The target was a DUF357 domain-containing protein.

Target sequence: MNQRERIEKDLTMFEERLEKIDLSRASKIVFIAVAMAKQYHSDAKYYLEKKDYFTAFGCINYAHGLLDAHLKIKNKKEKKKKG

Starting antibody Fv, with heavy (HC) and light (LC) chains each numbered sequentially: VH: QVQLQQSGPEVVKPGASVKMSCKASGYTFTDYAMHWVRQKPGQGLDWIGYINASTGYTDYDEKFKGKATLTSDTSTSTAYMELSSLRSEDTAVYYCARSLFKYSPSAILQYWGQGTLVTVSS VL: DIVMTQSPDSLAVSLGERVTMNCKSSQSLLNNKLGRDYLAWYQQKPGQSPKLLIYWTFIRASGVPDRFSGSGSGTDFTLTISSVQAEDVAVYYCQQTHHTATFGGGTKLEIK

Backbone model:
Amino acid sequence: MNQRERIEKDLTMFEERLEKIDLSRASKIVFIAVAMAKQYHSDAKYYLEKKDYFTAFGCINYAHGLLDAHLKIKNKKEKKKKG
Amino acid sequence: QVQLQQSGPEVVKPGASVKMSCKASGYTFTDYAMHWVRQKPGQGLDWIGYINASTGYTDYDEKFKGKATLTSDTSTSTAYMELSSLRSEDTAVYYCARSLFKYSPSAILQYWGQGTLVTVSS
Amino acid sequence: DIVMTQSPDSLAVSLGERVTMNCKSSQSLLNNKLGRDYLAWYQQKPGQSPKLLIYWTFIRASGVPDRFSGSGSGTDFTLTISSVQAEDVAVYYCQQTHHTATFGGGTKLEIK
Repeated sequence: MNQRERIEKDLTMFEERLEKIDLSRASKIVFIAVAMAKQYHSDAKYYLEKKDYFTAFGCINYAHGLLDAHLKIKNKKEKKKKG
Repeated sequence: QVQLQQSGPEVVKPGASVKMSCKASGYTFTDYAMHWVRQKPGQGLDWIGYINASTGYTDYDEKFKGKATLTSDTSTSTAYMELSSLRSEDTAVYYCARSLFKYSPSAILQYWGQGTLVTVSS
Repeated sequence: DIVMTQSPDSLAVSLGERVTMNCKSSQSLLNNKLGRDYLAWYQQKPGQSPKLLIYWTFIRASGVPDRFSGSGSGTDFTLTISSVQAEDVAVYYCQQTHHTATFGGGTKLEIK
């Protein structure tokens, strides 16, 4: 898998992960962090189109990292509601 | 504290070129994009383009391609814009403005310079 | 090219009144199924540089008073000032902020 293909896979994975997030009841902090992640996903697409693969990869990994932190916070809230 | 200090006003004749500066302080210059915005007298805001301070990559609005040239000097934390082949309709205030988020080319412009007035008069 | 159209061109209100102003884009700013709206609002007081008020449609920038709020999605966006103060006399610009940028023509706010 070359650099472009790897970045495209990570972009698609982000979109799939985001589809599973319900922001209708998200705290302001979670909403802003997800908005920032969306911004860096868009930036990664921009840099990929410009063939700046290093910067594109950095942007999309950061976007995934923001989701990782805030999905864990959301999952804790949902478990609290059920328990 | 973030500051963007722009060079002083310019009065030039039609056909001339001008190069203005935007000296940044209070942050790591190479971490953020620098954007440029034009405001003609009594009119609104026109985005010109941006420069990625770490790579030197530039992108421009179509109407400024060939008119504006963006450069930067990382050793002095200074961004530059050169305007060529000036005409009377290029008379305006020109702002530099820094993006809000690190490494993002998005034109969310948190910090603005004071503007440089360029007057093109015959 | 995206065109940003603001309305009204100008308005005059009394202190303490609620003000709304509108911004319309020629194309949806929800180009990505991620639900992103890349819309910002700026304030420019007489003789001053523009100041960022709102980004991502409704997020207030640091130091912006609570009386400023943004709303909307897709092609239609609104800036609201809940109780106008004397220092709010300015021109307000909307802006699409995707990797190229386009400003609206502005709405001038005056006090009666």

All structures and outcomes here were computed by a predictive model, not measured in an assay.

In round 1, changing LC Leu34 to Val in CDR-L1 made the design less likely to bind, by the model. The leucine had rested against target Leu18, Lys38 and His41, with a backbone hydrogen bond to Lys38. Valine's shorter reach may have mattered in this starting interface, but the variant could not be placed reliably, so its contacts were unknown. The starting design remained the current lead.

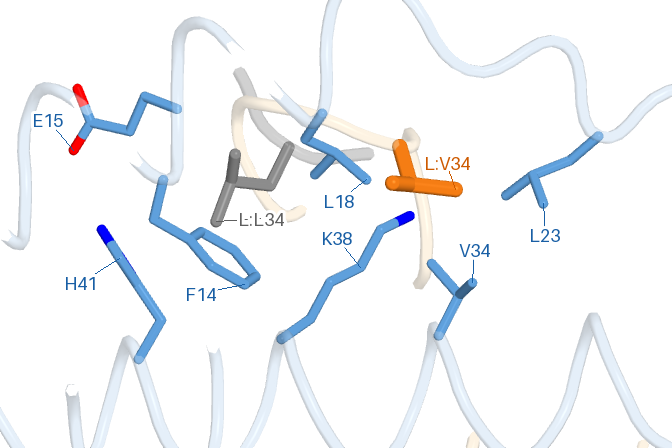
LC Leu34 to Val, overlaid on the earlier pose near target Leu18, Lys38 and His41, with the old side chain gray, the new one orange and target residues blue. Here and below, any dashes link polar atoms that lie close in one sampled model; the text goes by what most predictions agree on, which may be fewer bonds.

Round 2 combined HC Phe101 to Leu and HC Ser106 to Lys in CDR-H3 with LC Gly35 to Leu in CDR-L1, and computed binding went down. Phe101 had leaned on target Met36, while Ser106 and Gly35 had only grazed target Gln39 and Lys38, respectively. Enlarging these small residues may have crowded the interface, though no dependable structure emerged to show it.

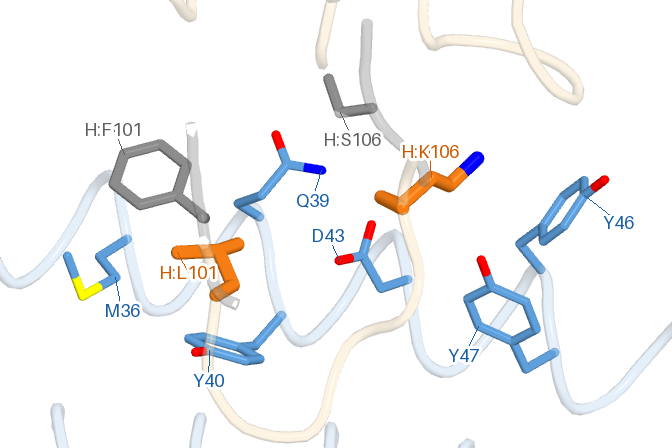
HC Phe101 to Leu and HC Ser106 to Lys, near target Met36, Gln39 and Tyr40.

Round 3 changed HC Ser104 to Asn and HC Pro105 to Arg in CDR-H3, and LC Tyr38 to Phe in CDR-L1, a set predicted to be deleterious. Ser104 had hydrogen-bonded to target Asp43, and Pro105 had nestled against target Asp43, Tyr46 and Tyr47, whereas LC Tyr38 had made only glancing contacts. The model found no convincing binding mode, perhaps because this stretch of CDR-H3 needed compact residues.

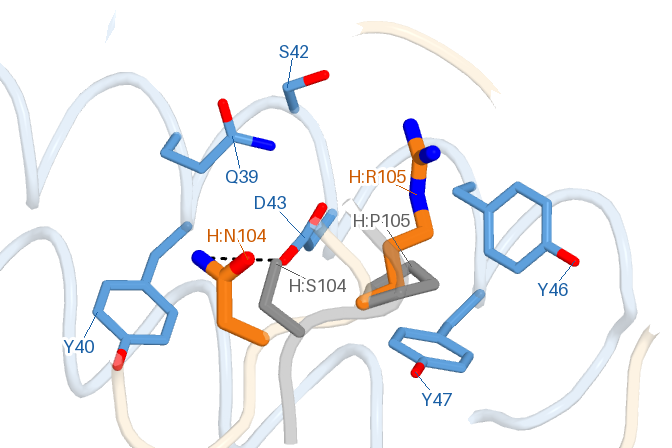
HC Ser104 to Asn and HC Pro105 to Arg, near target Asp43, Tyr46 and Tyr47.

In round 4, LC His99 to Asn in CDR-L3 was computed to be unfavorable. The histidine had lain against target Ser42 and Tyr46 and hydrogen-bonded to Asp43. Asparagine can also form hydrogen bonds, so the missing ring was a plausible cause, although the variant's placement was too uncertain to confirm it.

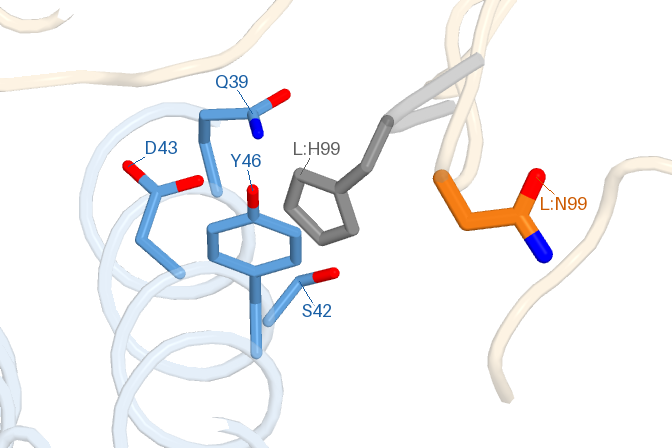
LC His99 to Asn, near target Ser42, Asp43 and Tyr46.

Round 5 joined HC Asp59 to Leu in CDR-H2 with HC Ser104 to His and LC Leu34 to Met, and computed binding fell. Leucine could not reproduce the aspartate's hydrogen bond to target Tyr46, and histidine may have been too bulky for the serine's place beside target Asp43. With no trustworthy complex, these effects could not be separated from that of the methionine.

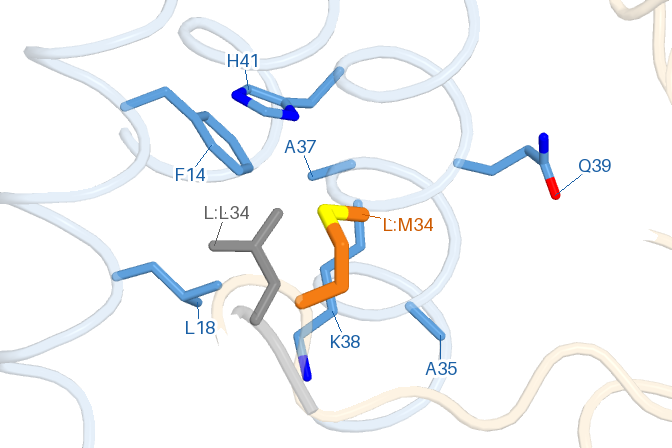
LC Leu34 to Met, overlaid on the earlier pose near target Leu18, Lys38 and His41.

Round 6 changed HC Tyr57 to Leu in CDR-H2, HC Phe101 to His and LC His99 to Tyr. The result was far more likely to bind, by the model, and became the current lead. LC Tyr99 hydrogen-bonded to both the backbone and side chains of target Ser42 and Asp43 while lying against Asp43 and Tyr46, a role suited to a ring tipped with a hydroxyl.

HC Leu57 kept its predecessor's contact with target Lys50 and added Tyr47, while HC His101 stayed on target Met36. Elsewhere, HC Asp59 gained a salt bridge to target Lys50, and LC Leu34 slipped off target His41. The new tyrosine was an attractive explanation, but no change was tested alone.

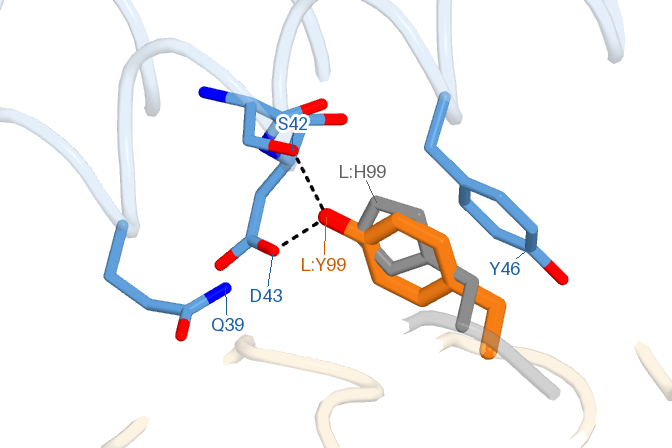
LC His99 to Tyr, near target Ser42, Asp43 and Tyr46.

In round 7, HC Thr55 to Ser and HC Leu57 to Asn in CDR-H2, with HC Tyr103 to Gly in CDR-H3, were predicted to be deleterious. Asn57 traded packing against target Tyr47 and Lys50 for a hydrogen bond to Asp52. Gly103 lost the backbone hydrogen bond to target Tyr47, Ser55 made no lasting contact, and LC Ile59 left target Ile32. The new polar contact apparently did not repay these losses.

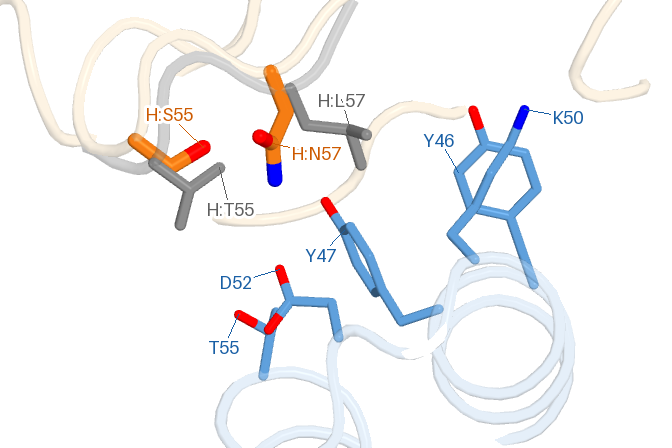
HC Leu57 to Asn and HC Thr55 to Ser, near target Tyr47, Lys50 and Asp52.

Round 8 changed HC Tyr50 to Arg, HC Thr55 to Ser and HC Asp59 to Val, all in CDR-H2, and computed binding went down sharply. Arg50 still hydrogen-bonded to target Tyr46 but lacked the ring's packing. Val59 lost both the hydrogen bond to that tyrosine and the salt bridge to target Lys50, and the loop's more positive charge may also have suited the lysine poorly. LC Phe58 lost contact with target Phe31 as well. New hydrogen bonds from CDR-H2 to target Asp52 and Thr55 did not compensate.

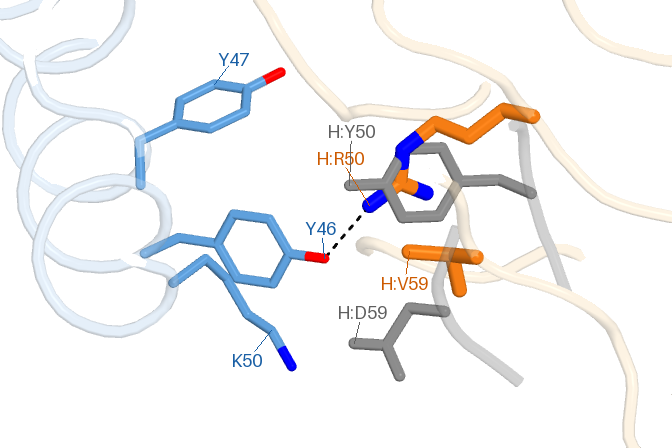
HC Tyr50 to Arg and HC Asp59 to Val, near target Tyr46, Tyr47 and Lys50.

In round 9, LC Leu34 to Met alone was predicted to be neutral. The flexible methionine kept the contacts with target Leu18 and Lys38, reached His41 and made a backbone hydrogen bond to Lys38. These additions brought no computed gain, and the round 6 design remained the current lead.

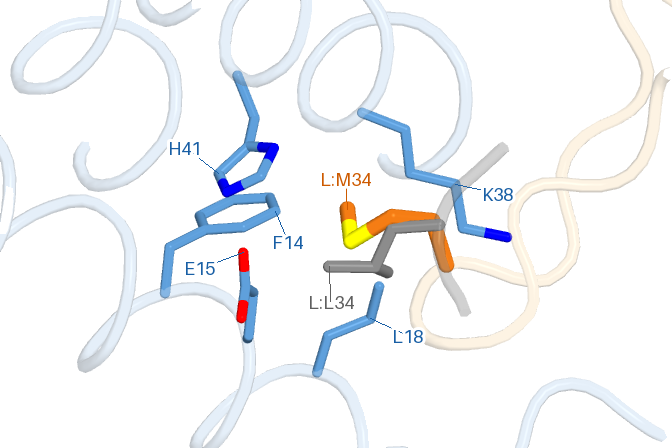
LC Leu34 to Met, near target Leu18, Lys38 and His41.

Round 10 changed HC Tyr103 to Leu and left computed binding about the same. Both residues hydrogen-bonded to target Tyr47 through their backbone, which probably explained why the aromatic ring was dispensable. The current lead was unchanged.

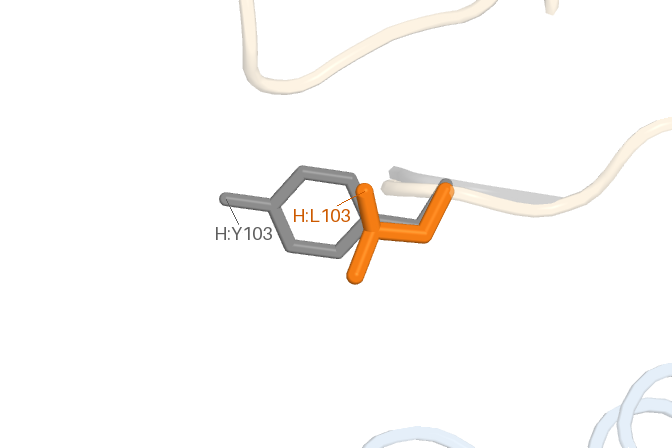
HC Tyr103 to Leu, with no target residue close enough to be drawn.

Round 11 combined HC Tyr103 to Leu, LC Gly35 to Ala and LC Tyr99 to Ser, and was computed to be unfavorable. Ser99 had no stable contact, giving up the tyrosine's network with target Ser42, Asp43 and Tyr46. Leu103 had been neutral alone, and Ala35 brushed target Lys38 just as glycine had, so the short serine was the likeliest cause.

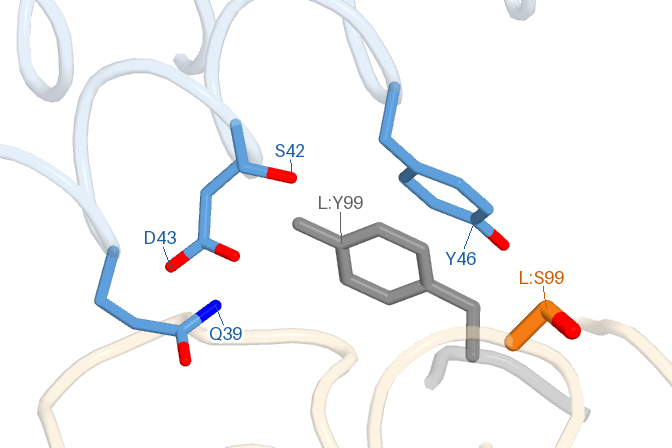
LC Tyr99 to Ser, near target Ser42, Asp43 and Tyr46.

In round 12, HC His101 to Phe, HC Ser106 to Thr and LC Leu34 to Val were together predicted to be neutral and were not kept. Phe101 met target Met36 as histidine had, suggesting that either ring could serve. Thr106 gained packing and a hydrogen bond with target Gln39, while Val34 lost target Leu18 but held Lys38 and added a backbone hydrogen bond to it. The valine's cost in round 1 therefore seemed to depend on the surrounding design.

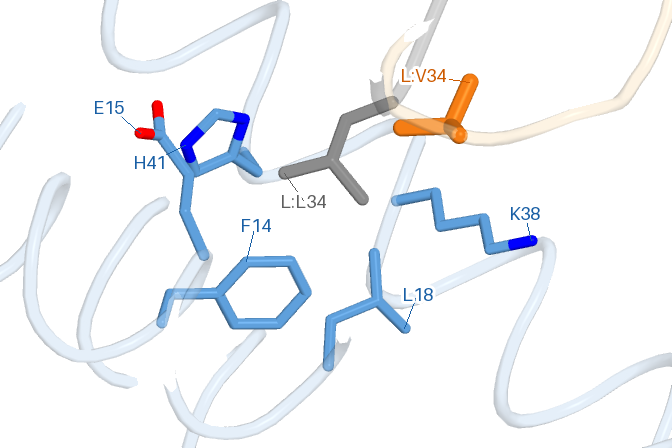
LC Leu34 to Val, near target Leu18, Lys38 and His41.

Round 13 isolated HC Ser106 to Thr, and computed binding held steady. With its extra methyl group, threonine settled against target Gln39, which serine had only skimmed. That small contact seemed to add little, and the current lead kept serine.

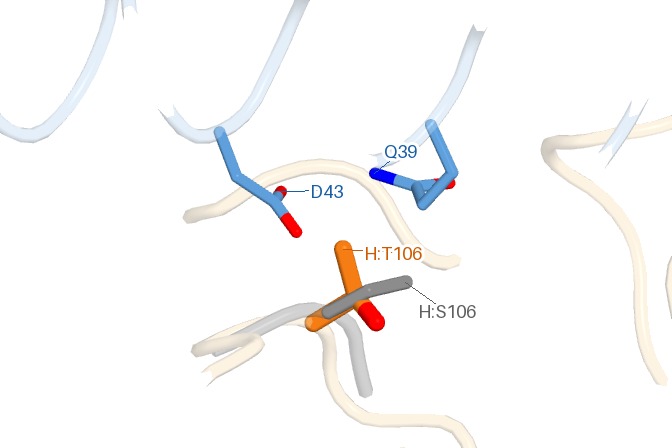
HC Ser106 to Thr, near target Gln39 and Asp43.

Round 14 changed HC Ala33 to Leu in CDR-H1, HC Tyr103 to Leu, and LC Lys33 to Tyr in CDR-L1. The set was predicted to be beneficial and gave the new current lead. Where the lysine had made no persistent contact, LC Tyr33 lay against target Leu18 and Lys38, with a backbone hydrogen bond to Lys38 and a further hydrogen bond to His41. Tyrosine plausibly suited this mix of nonpolar surface and polar partners.

HC Leu103 kept its backbone bond and now packed against target Thr55, Gly58 and Cys59, while HC Leu33 just reached target Tyr47. HC Asn52 and HC Thr55 gained hydrogen bonds around target Asp52. CDR-L2 lost its packing with target Phe31 and Ile32, but LC Arg60 also escaped the like charge of target Lys28. With so much shifting, no single change could take the credit.

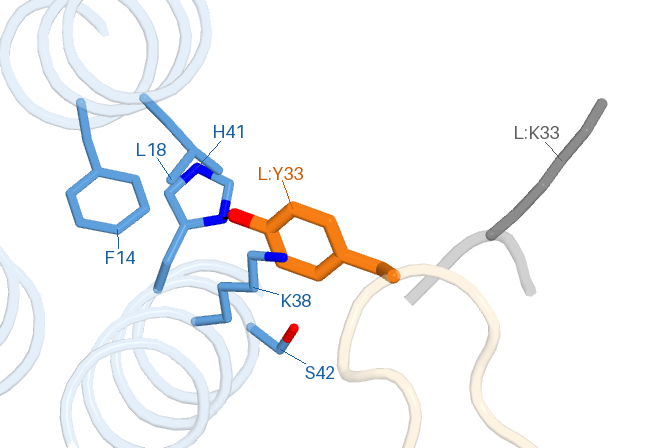
LC Lys33 to Tyr, with the old binder overlaid on the new pose near target Leu18, Lys38 and His41.

In round 15, LC Arg36 to Met in CDR-L1 raised computed binding and was carried into the current lead. Arginine had packed only against target Ala35, whereas methionine covered Phe31, Ile32 and Ala35. LC Ile59 also regained target Ile32, and LC Phe58 met target Lys28. This change stood alone, and the likely reason for its benefit was that an uncharged, flexible side chain matched the hydrophobic patch better than a charged one.

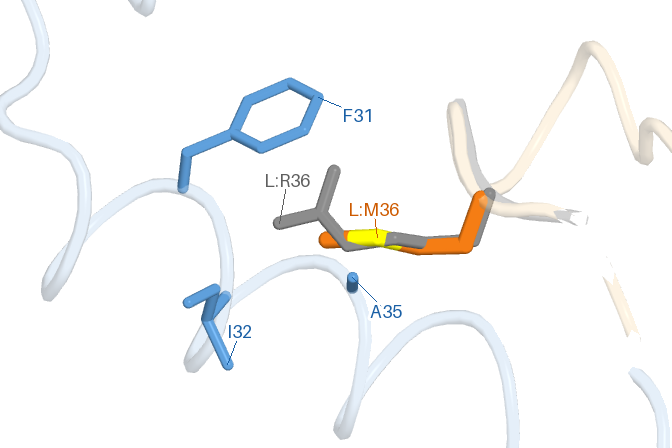
LC Arg36 to Met, near target Phe31, Ile32 and Ala35.

Round 16 changed HC Thr55 to Ser, which was predicted to be neutral and was not adopted. Serine kept the hydrogen bond to target Asp52 but lost threonine's packing against Asp52 and Phe54, implying that the methyl group contributed little.

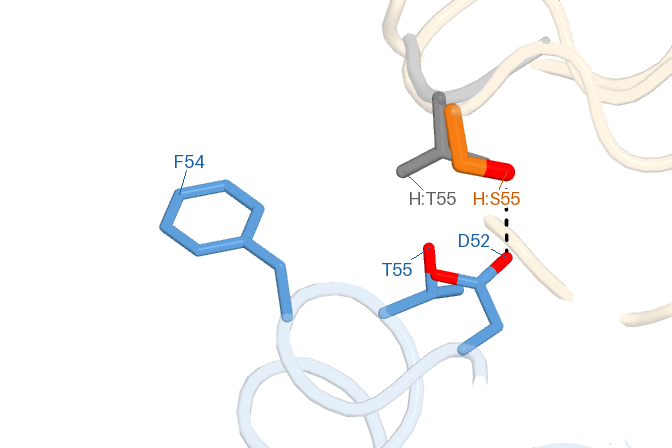
HC Thr55 to Ser, near target Asp52, Phe54 and Thr55.

In round 17, HC Lys102 to Pro in CDR-H3, HC Ser106 to Thr and LC Leu34 to Val left the design about as likely to bind, by the model. Pro102 preserved the backbone hydrogen bond to target Tyr40 and, along with HC Leu103, reached target Tyr62. Thr106 leaned on target Gln39, and Val34 added target Ala35. The extra contacts did not translate into a gain, so the current lead stood.

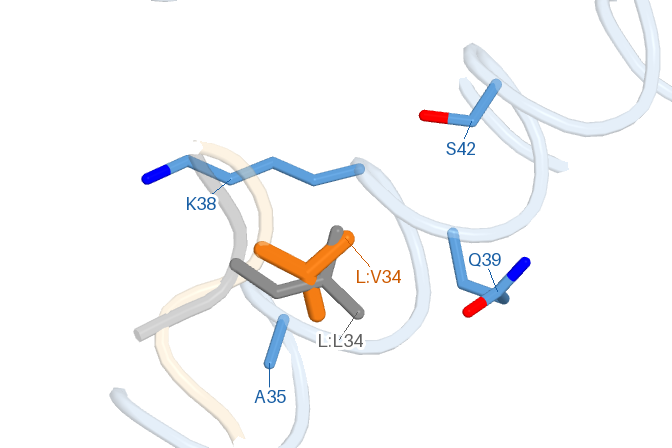
LC Leu34 to Val, near target Ala35, Lys38 and Gln39.

Round 18 combined HC Leu103 to Gly, LC Leu30 to Tyr in CDR-L1 and LC Phe58 to Tyr in CDR-L2, with no clear change in computed binding. Gly103 gave up the packing against target Thr55, Gly58 and Cys59 but, unlike in round 7, kept the backbone bond to target Tyr47. That bond may have mattered more than the side chain. LC position 30 stayed out of contact, and Tyr58 loosened its touch on target Lys28. None of these changes was kept.

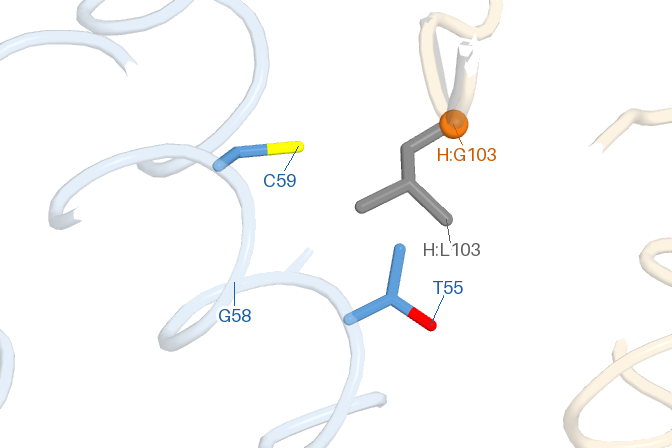
HC Leu103 to Gly, near target Thr55, Gly58 and Cys59.

The best design overall came from round 15 and was far more likely to bind than the start, by the model. It carried HC Ala33 to Leu, Tyr57 to Leu, Phe101 to His and Tyr103 to Leu, together with LC Lys33 to Tyr, Arg36 to Met and His99 to Tyr.

Final sequence: VH: QVQLQQSGPEVVKPGASVKMSCKASGYTFTDYLMHWVRQKPGQGLDWIGYINASTGLTDYDEKFKGKATLTSDTSTSTAYMELSSLRSEDTAVYYCARSLHKLSPSAILQYWGQGTLVTVSS VL: DIVMTQSPDSLAVSLGERVTMNCKSSQSLLNNYLGMDYLAWYQQKPGQSPKLLIYWTFIRASGVPDRFSGSGSGTDFTLTISSVQAEDVAVYYCQQTHYTATFGGGTKLEIK

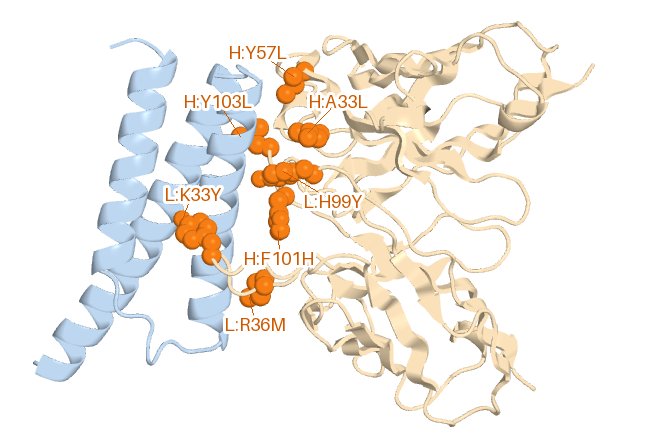
The whole final complex, with the target pale blue, the binder pale orange and side chains that differ from the start as orange spheres.

Taken together, the predictions favored a binder centered on the helical stretch from target Ser42 to Lys50. There they favored tyrosines that both packed and hydrogen-bonded at LC 99 and HC 50, a nonpolar side chain at HC 57, an acidic one at HC 59 facing target Lys50, and compact serine and proline at HC 104 and 105. Most of these preferences were inferred from grouped changes, as was the value of a tyrosine at LC 33 beside target Leu18, Lys38 and His41. The clearest isolated gain came from methionine at LC 36, against target Phe31, Ile32 and Ala35.

The predictions tolerated different side chains at HC 102 and 103 when the backbone hydrogen bonds survived, and conservative swaps at HC 55, 101 and 106 and LC 34 in the improved designs. They argued against small polar residues at LC 99, arginine on the hydrophobic patch, bulky residues at HC 104 and 105, and trading the packing and salt bridge around target Tyr46 and Lys50 for peripheral hydrogen bonds.